# Successive mutations of a minibinder against a SnoaL-like enzyme

The target is a putative bacterial SnoaL-like aldol condensation-catalyzing enzyme, or possibly one domain of it.

Target sequence: MKRGLSVAALAACALALVSARAPETLTTRNRAVVTDFARLFYTERKVRAAFERYVAADYIQHNPGILDGREAAIAMLEPKFSAPGASFDVKRILVDGDMAMIHLRGRPSPDNPGGAVADIYRLKDGRIVEHWDVLQPIQTQTVNPHPYF

Starting binder sequence: MDAKEILEKYPGEEKLVSYMRGLSERDFLIFASRVLDIKDDLDAKKTLLRYAGENVKDPRIRNAAFYIGSGSAIYAENEEVRKILEEVRRKQ

The structures and binding effects described here may be plausible, but all were computed rather than measured.

## 1. S33T and I68S

With S33T in helix 3 and I68S in helix 5, the binder was predicted to bind more weakly. S33 had rested against target M76, and I68 against target G65, but the variant could not be placed reliably. Shrinking I68 to a polar serine may have uncovered the glycine, although threonine could also have been responsible. The starting design was retained.

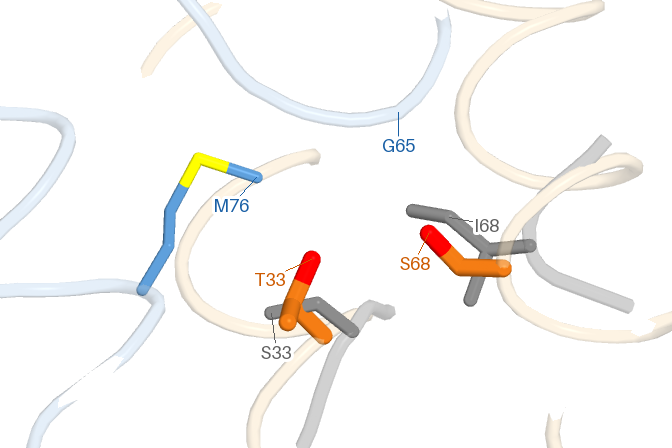
S33T and I68S near target G65 and M76, with old side chains in gray, new ones in orange and target residues in blue. These views use one predicted model apiece and draw its polar contacts as dashes; a bond that most other predictions lack is treated as absent in the text.

## 2. S33F and D37S

The helix 3 mutations S33F and D37S made the design superior by the score. Where serine had reached only target M76, F33 lay against I66, M76, L77 and K80. S37 still touched target K80 but lacked the aspartate's salt bridge. Burying an aromatic ring among largely nonpolar side chains probably outweighed that loss. Both mutations were carried forward.

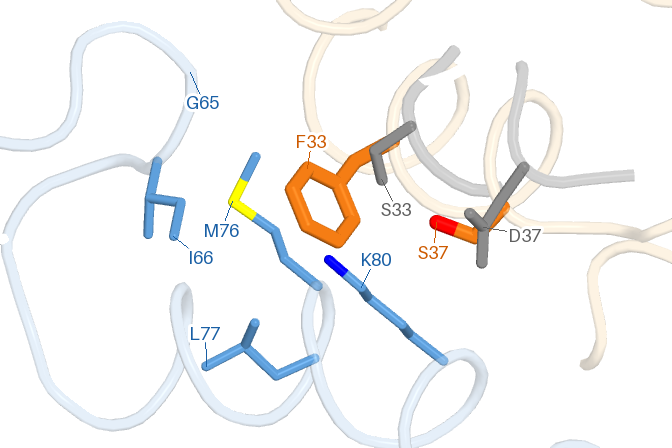
S33F and D37S beside target I66, M76, L77 and K80.

## 3. R26M and I30R

Predicted binding became much weaker when R26M and I30R were introduced in helix 3, and both were discarded. R26 had lain along target L67, while I30 had fitted against L67, A75 and M76. No dependable binding geometry emerged for the variant. A charged arginine at position 30 would plausibly be costly to bury on this hydrophobic patch.

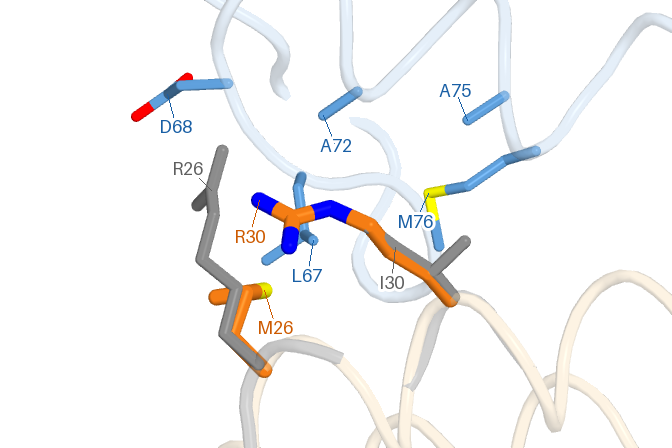
R26M and I30R, superimposed on the earlier pose, near target L67, A75 and M76.

## 4. F33L and R34I

F33L and R34I, neighbors in helix 3, gave a markedly inferior design by the score, and neither was kept. Its position on the target was uncertain. Leucine may have filled less of the space occupied by F33. Isoleucine, meanwhile, could not reproduce an arginine side-chain hydrogen bond, and R34 had bonded to the backbone of target A75 while leaning on P79.

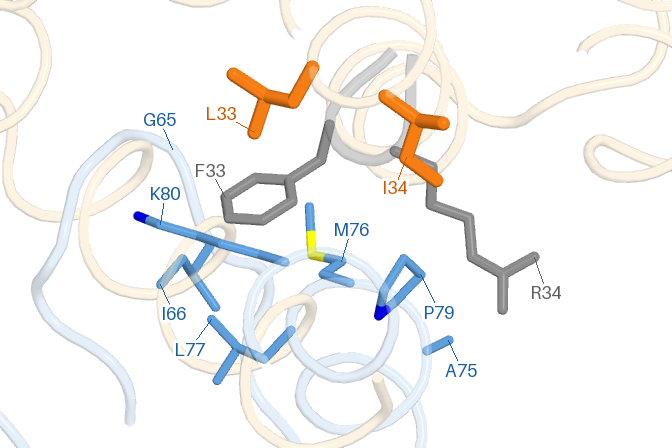
F33L and R34I, overlaid on the earlier pose, with target A75, M76, L77, P79 and K80.

## 5. Y75F and A76N

After Y75F and A76N in helix 5, the binder was predicted to bind more tightly. Position 75 kept its backbone hydrogen bond to target N112 and its packing against G114 and P137, while adding G115, L135 and Q136. Losing the hydroxyl may have let the ring settle closer. Binder A76 had only grazed target N112, whereas asparagine hydrogen-bonded to it. Either gain could have mattered, and both mutations entered the best design so far.

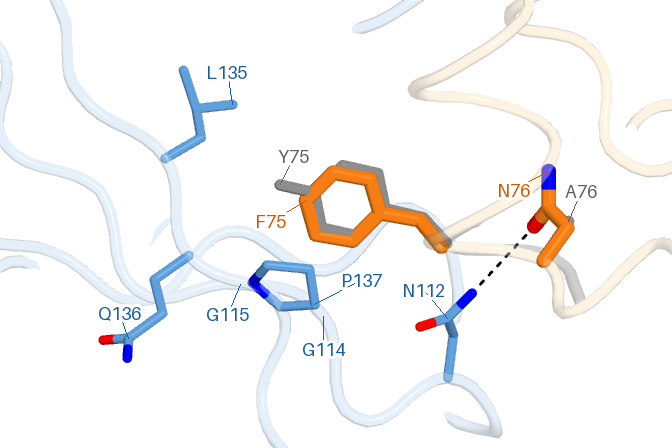
Y75F and A76N with target N112, G114, G115, L135, Q136 and P137.

## 6. F33E and S37I

Combining F33E with S37I in helix 3 left the binder far inferior by the score, so the pair was dropped. The variant had no convincing docked position. S37 had only brushed target K80, so the likelier cause was putting a carboxylate where F33 had met the nonpolar I66, M76 and L77.

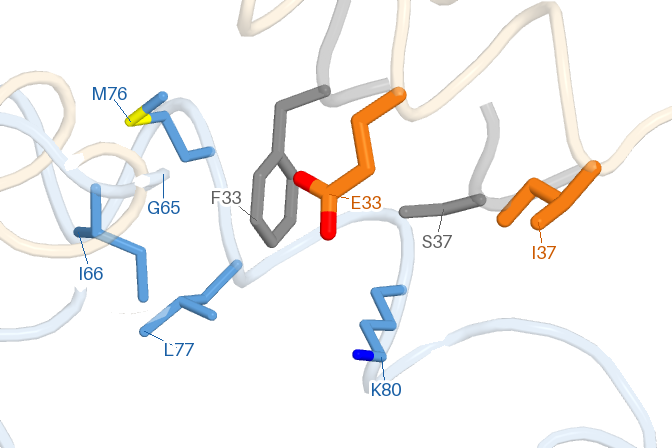
F33E and S37I, placed on the earlier pose, near target I66, M76, L77 and K80.

## 7. F33M and F75Y

A variant carrying F33M in helix 3 and F75Y in helix 5 was predicted to bind more weakly and was set aside. Methionine retained only target M76 from the phenylalanine's partners, and tyrosine lost target G115, L135 and Q136. Binder Y67 gained contact with target G65, apparently too little to offset thinner packing on both helices.

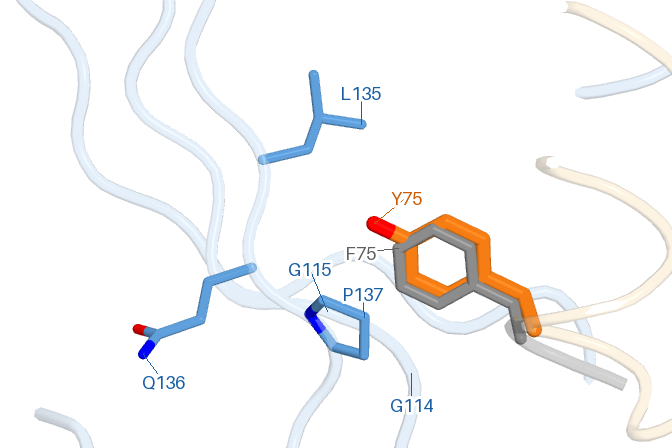
F75Y beside target G114, G115, L135, Q136 and P137.

## 8. I30L and F75Y

Pairing I30L in helix 3 with F75Y produced a design that was much inferior by the score and went no further. Tyrosine gave up the same contacts as before. L30 kept target A75 and M76 but missed L67, and binder F33 lost target I66 and L77. Leucine's different branching may therefore have disturbed the fit of helix 3 beyond the mutated position.

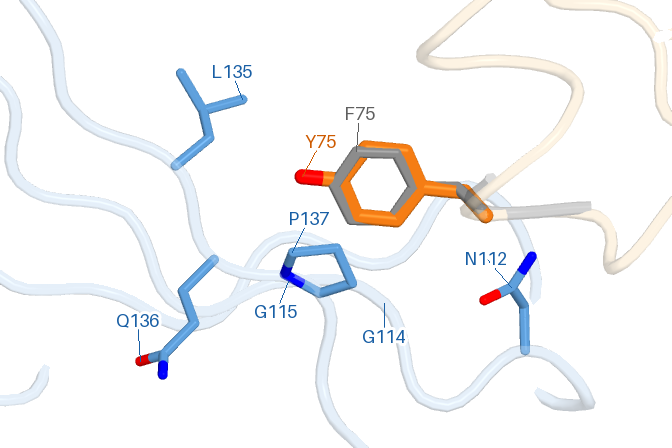
F75Y with target N112, G114, G115, L135 and P137.

## 9. I68E and F75W

With I68E and F75W in helix 5, the binder was expected to bind far more weakly, and both were rejected. E68 left target G65 for a salt bridge with K80. W75 touched target P108 in place of all its former partners. Binder F33 also lost target L77, and I74 lost P137. The binder appeared to have shifted, perhaps pushed by the larger ring or drawn by the new charge.

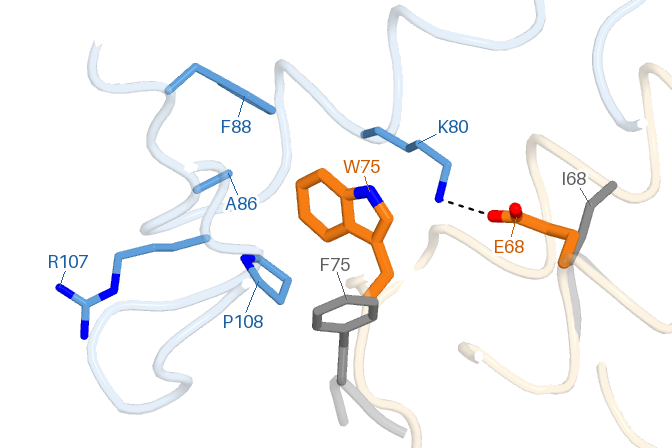
I68E and F75W near target K80 and P108, with the earlier binder superimposed on the new pose.

## 10. Y67S and I74M

The helix 5 pair Y67S and I74M proved inferior by the score and was not retained. Binder position 67 still touched target P64, and position 74 still touched P137, so the contacts did not explain the result. A small serine might simply cover proline less well than an aromatic ring does.

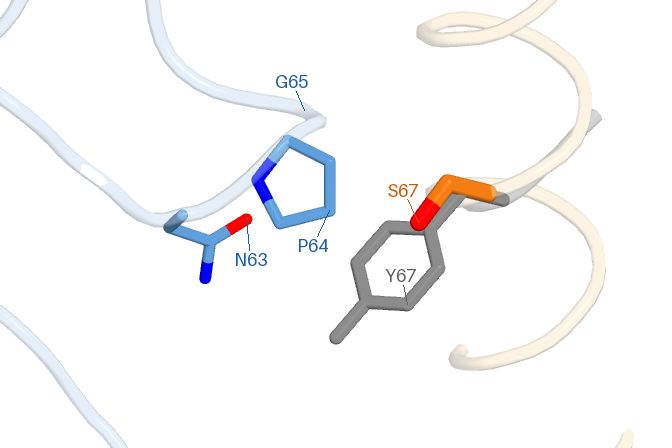
Y67S near target N63, P64 and G65.

## 11. R26Y and F75L

Weaker binding was predicted for R26Y in helix 3 together with F75L in helix 5, leaving the best design so far unchanged. Y26 preserved the contact with target L67. L75 kept the backbone hydrogen bond to target N112 but lost all the ring's packing, which suggested that hydrophobicity without the right shape was insufficient here.

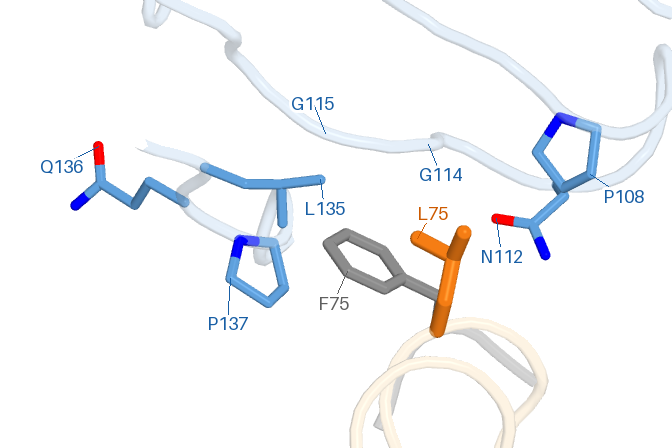
F75L with target N112, G114, G115, L135 and P137.

## 12. R26L and K39R

R26L in helix 3 and K39R in the following loop made the design considerably inferior by the score, and neither was adopted. L26 scarcely reached target L67. R39, despite retaining a positive charge, lost the lysine's salt bridge to target D111. Binder I30 also lost target L67, and F33 lost I66, suggesting that helix 3 had loosened.

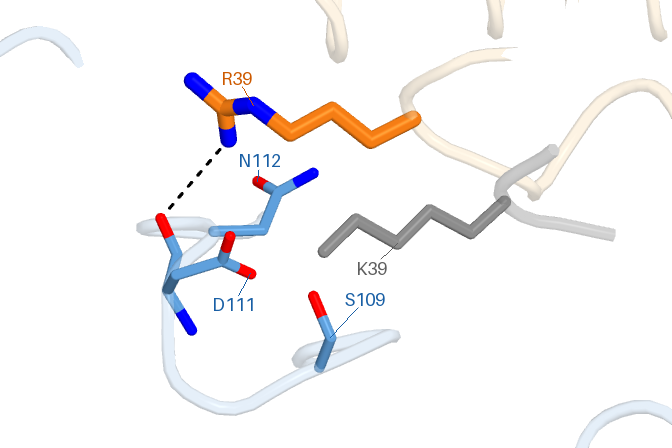
K39R near target S109, D111 and N112.

## 13. K4D and G71W

The binder bearing K4D in helix 1 and G71W in helix 5 was predicted to bind more tightly. Position 4 had no persistent target contact in either form. G71 had none either, but tryptophan reached target L135 and P137, making added nonpolar burial the likelier explanation. Binder I38 also gained target P79 and K80, while the K39 salt bridge to target D111 and the F75 contact with Q136 disappeared. Both mutations were carried forward.

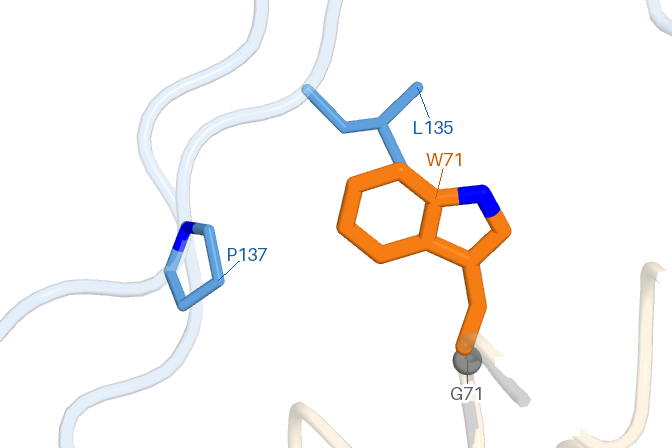
G71W beside target L135 and P137.

## 14. I68Q and S70R

By the score, I68Q with S70R in helix 5 was inferior, and the pair was abandoned. Q68 stayed against target G65 and added a hydrogen bond to its backbone, while position 70 made no lasting contact before or after. The binder's K39 regained its salt bridge to target D111, but I38 lost target P79 and K80, and F75 lost P137. The polar gains apparently did not repay the lost packing.

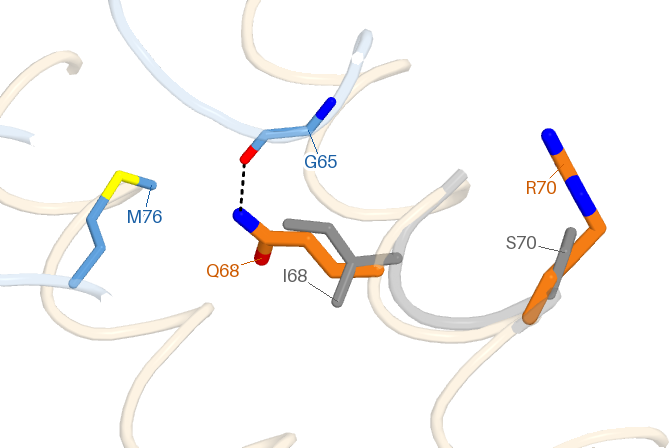
I68Q and S70R near target G65 and M76.

## 15. F33Q and R34E

F33Q and R34E in helix 3 sharply weakened predicted binding and were discarded. The variant could not be positioned with confidence. Glutamine put a polar amide where a ring had met target I66, M76 and L77, and glutamate could not donate a side-chain hydrogen bond to the backbone of target A75. Either change might have sufficed.

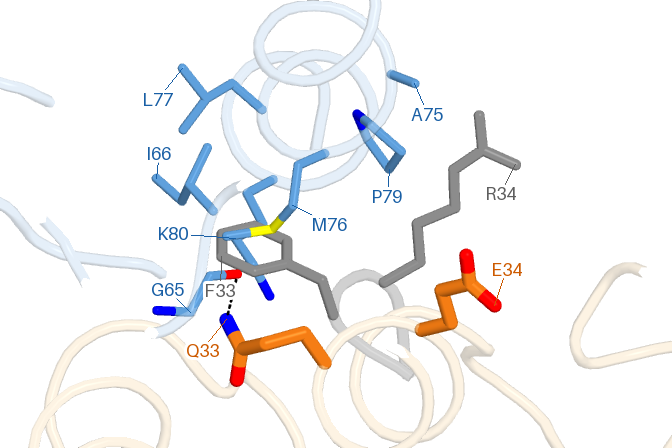
F33Q and R34E, laid over the earlier pose, with target I66, A75, M76, L77 and P79.

## 16. I68Q and I84L

I68Q in helix 5, combined with I84L in helix 6, was predicted to bind more weakly, and neither was kept. Q68 still lay against target G65, this time without the hydrogen bond, and position 84 had no stable target contact in either form. The contacts offered no clear explanation, although the recurrence of step 14's outcome hinted that isoleucine suited position 68 better.

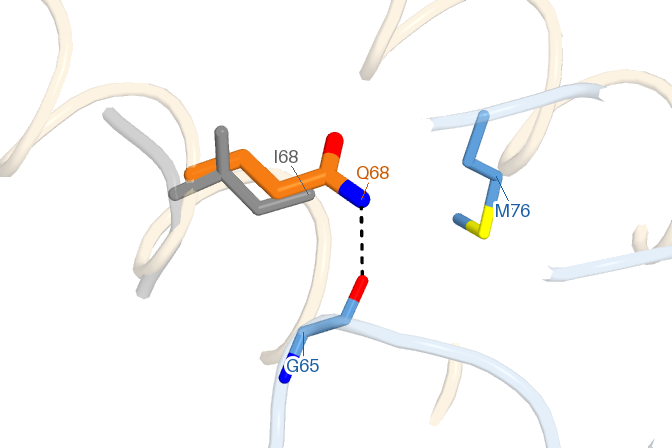
I68Q near target G65 and M76.

## The resulting design

The best design overall came from step 13 and carried K4D, S33F, D37S, G71W, Y75F and A76N. It was far superior to the starting design by the score, and its interface was predicted with confidence.

Final binder sequence: MDADEILEKYPGEEKLVSYMRGLSERDFLIFAFRVLSIKDDLDAKKTLLRYAGENVKDPRIRNAAFYIGSWSAIFNENEEVRKILEEVRRKQ

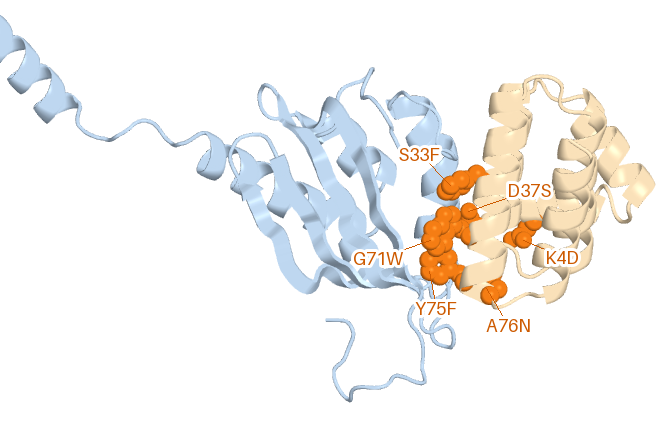
The whole final complex, with the target in pale blue, the binder in pale orange and side chains that differ from the start as orange spheres.

## What the target wants from a binder

The predictions favored close nonpolar packing from two binder helices, although the paired mutations leave individual preferences as inferences. On helix 3, an aromatic F33 and the aliphatic L29 and I30 together covered the target patch around I66, L67, M76 and L77. The long R26 side chain lay along target L67, R34 bonded to the backbone of A75, and I38 added packing against P79 and K80.

On helix 5, the predictions favored bulky hydrophobic W71, I74 and F75 around target P137, with the rings also reaching L135, and an amide at position 76 to hydrogen-bond with target N112. Binder Y67 and I68 covered target P64 and G65.

The predictions argued against charged or polar residues at binder positions 30 and 68, and against replacing either phenylalanine, even with another hydrophobic residue. Variants that replaced R26 or R34 also fared worse. Salt bridges appeared more expendable, and new polar contacts were not favored when they came at the expense of packing.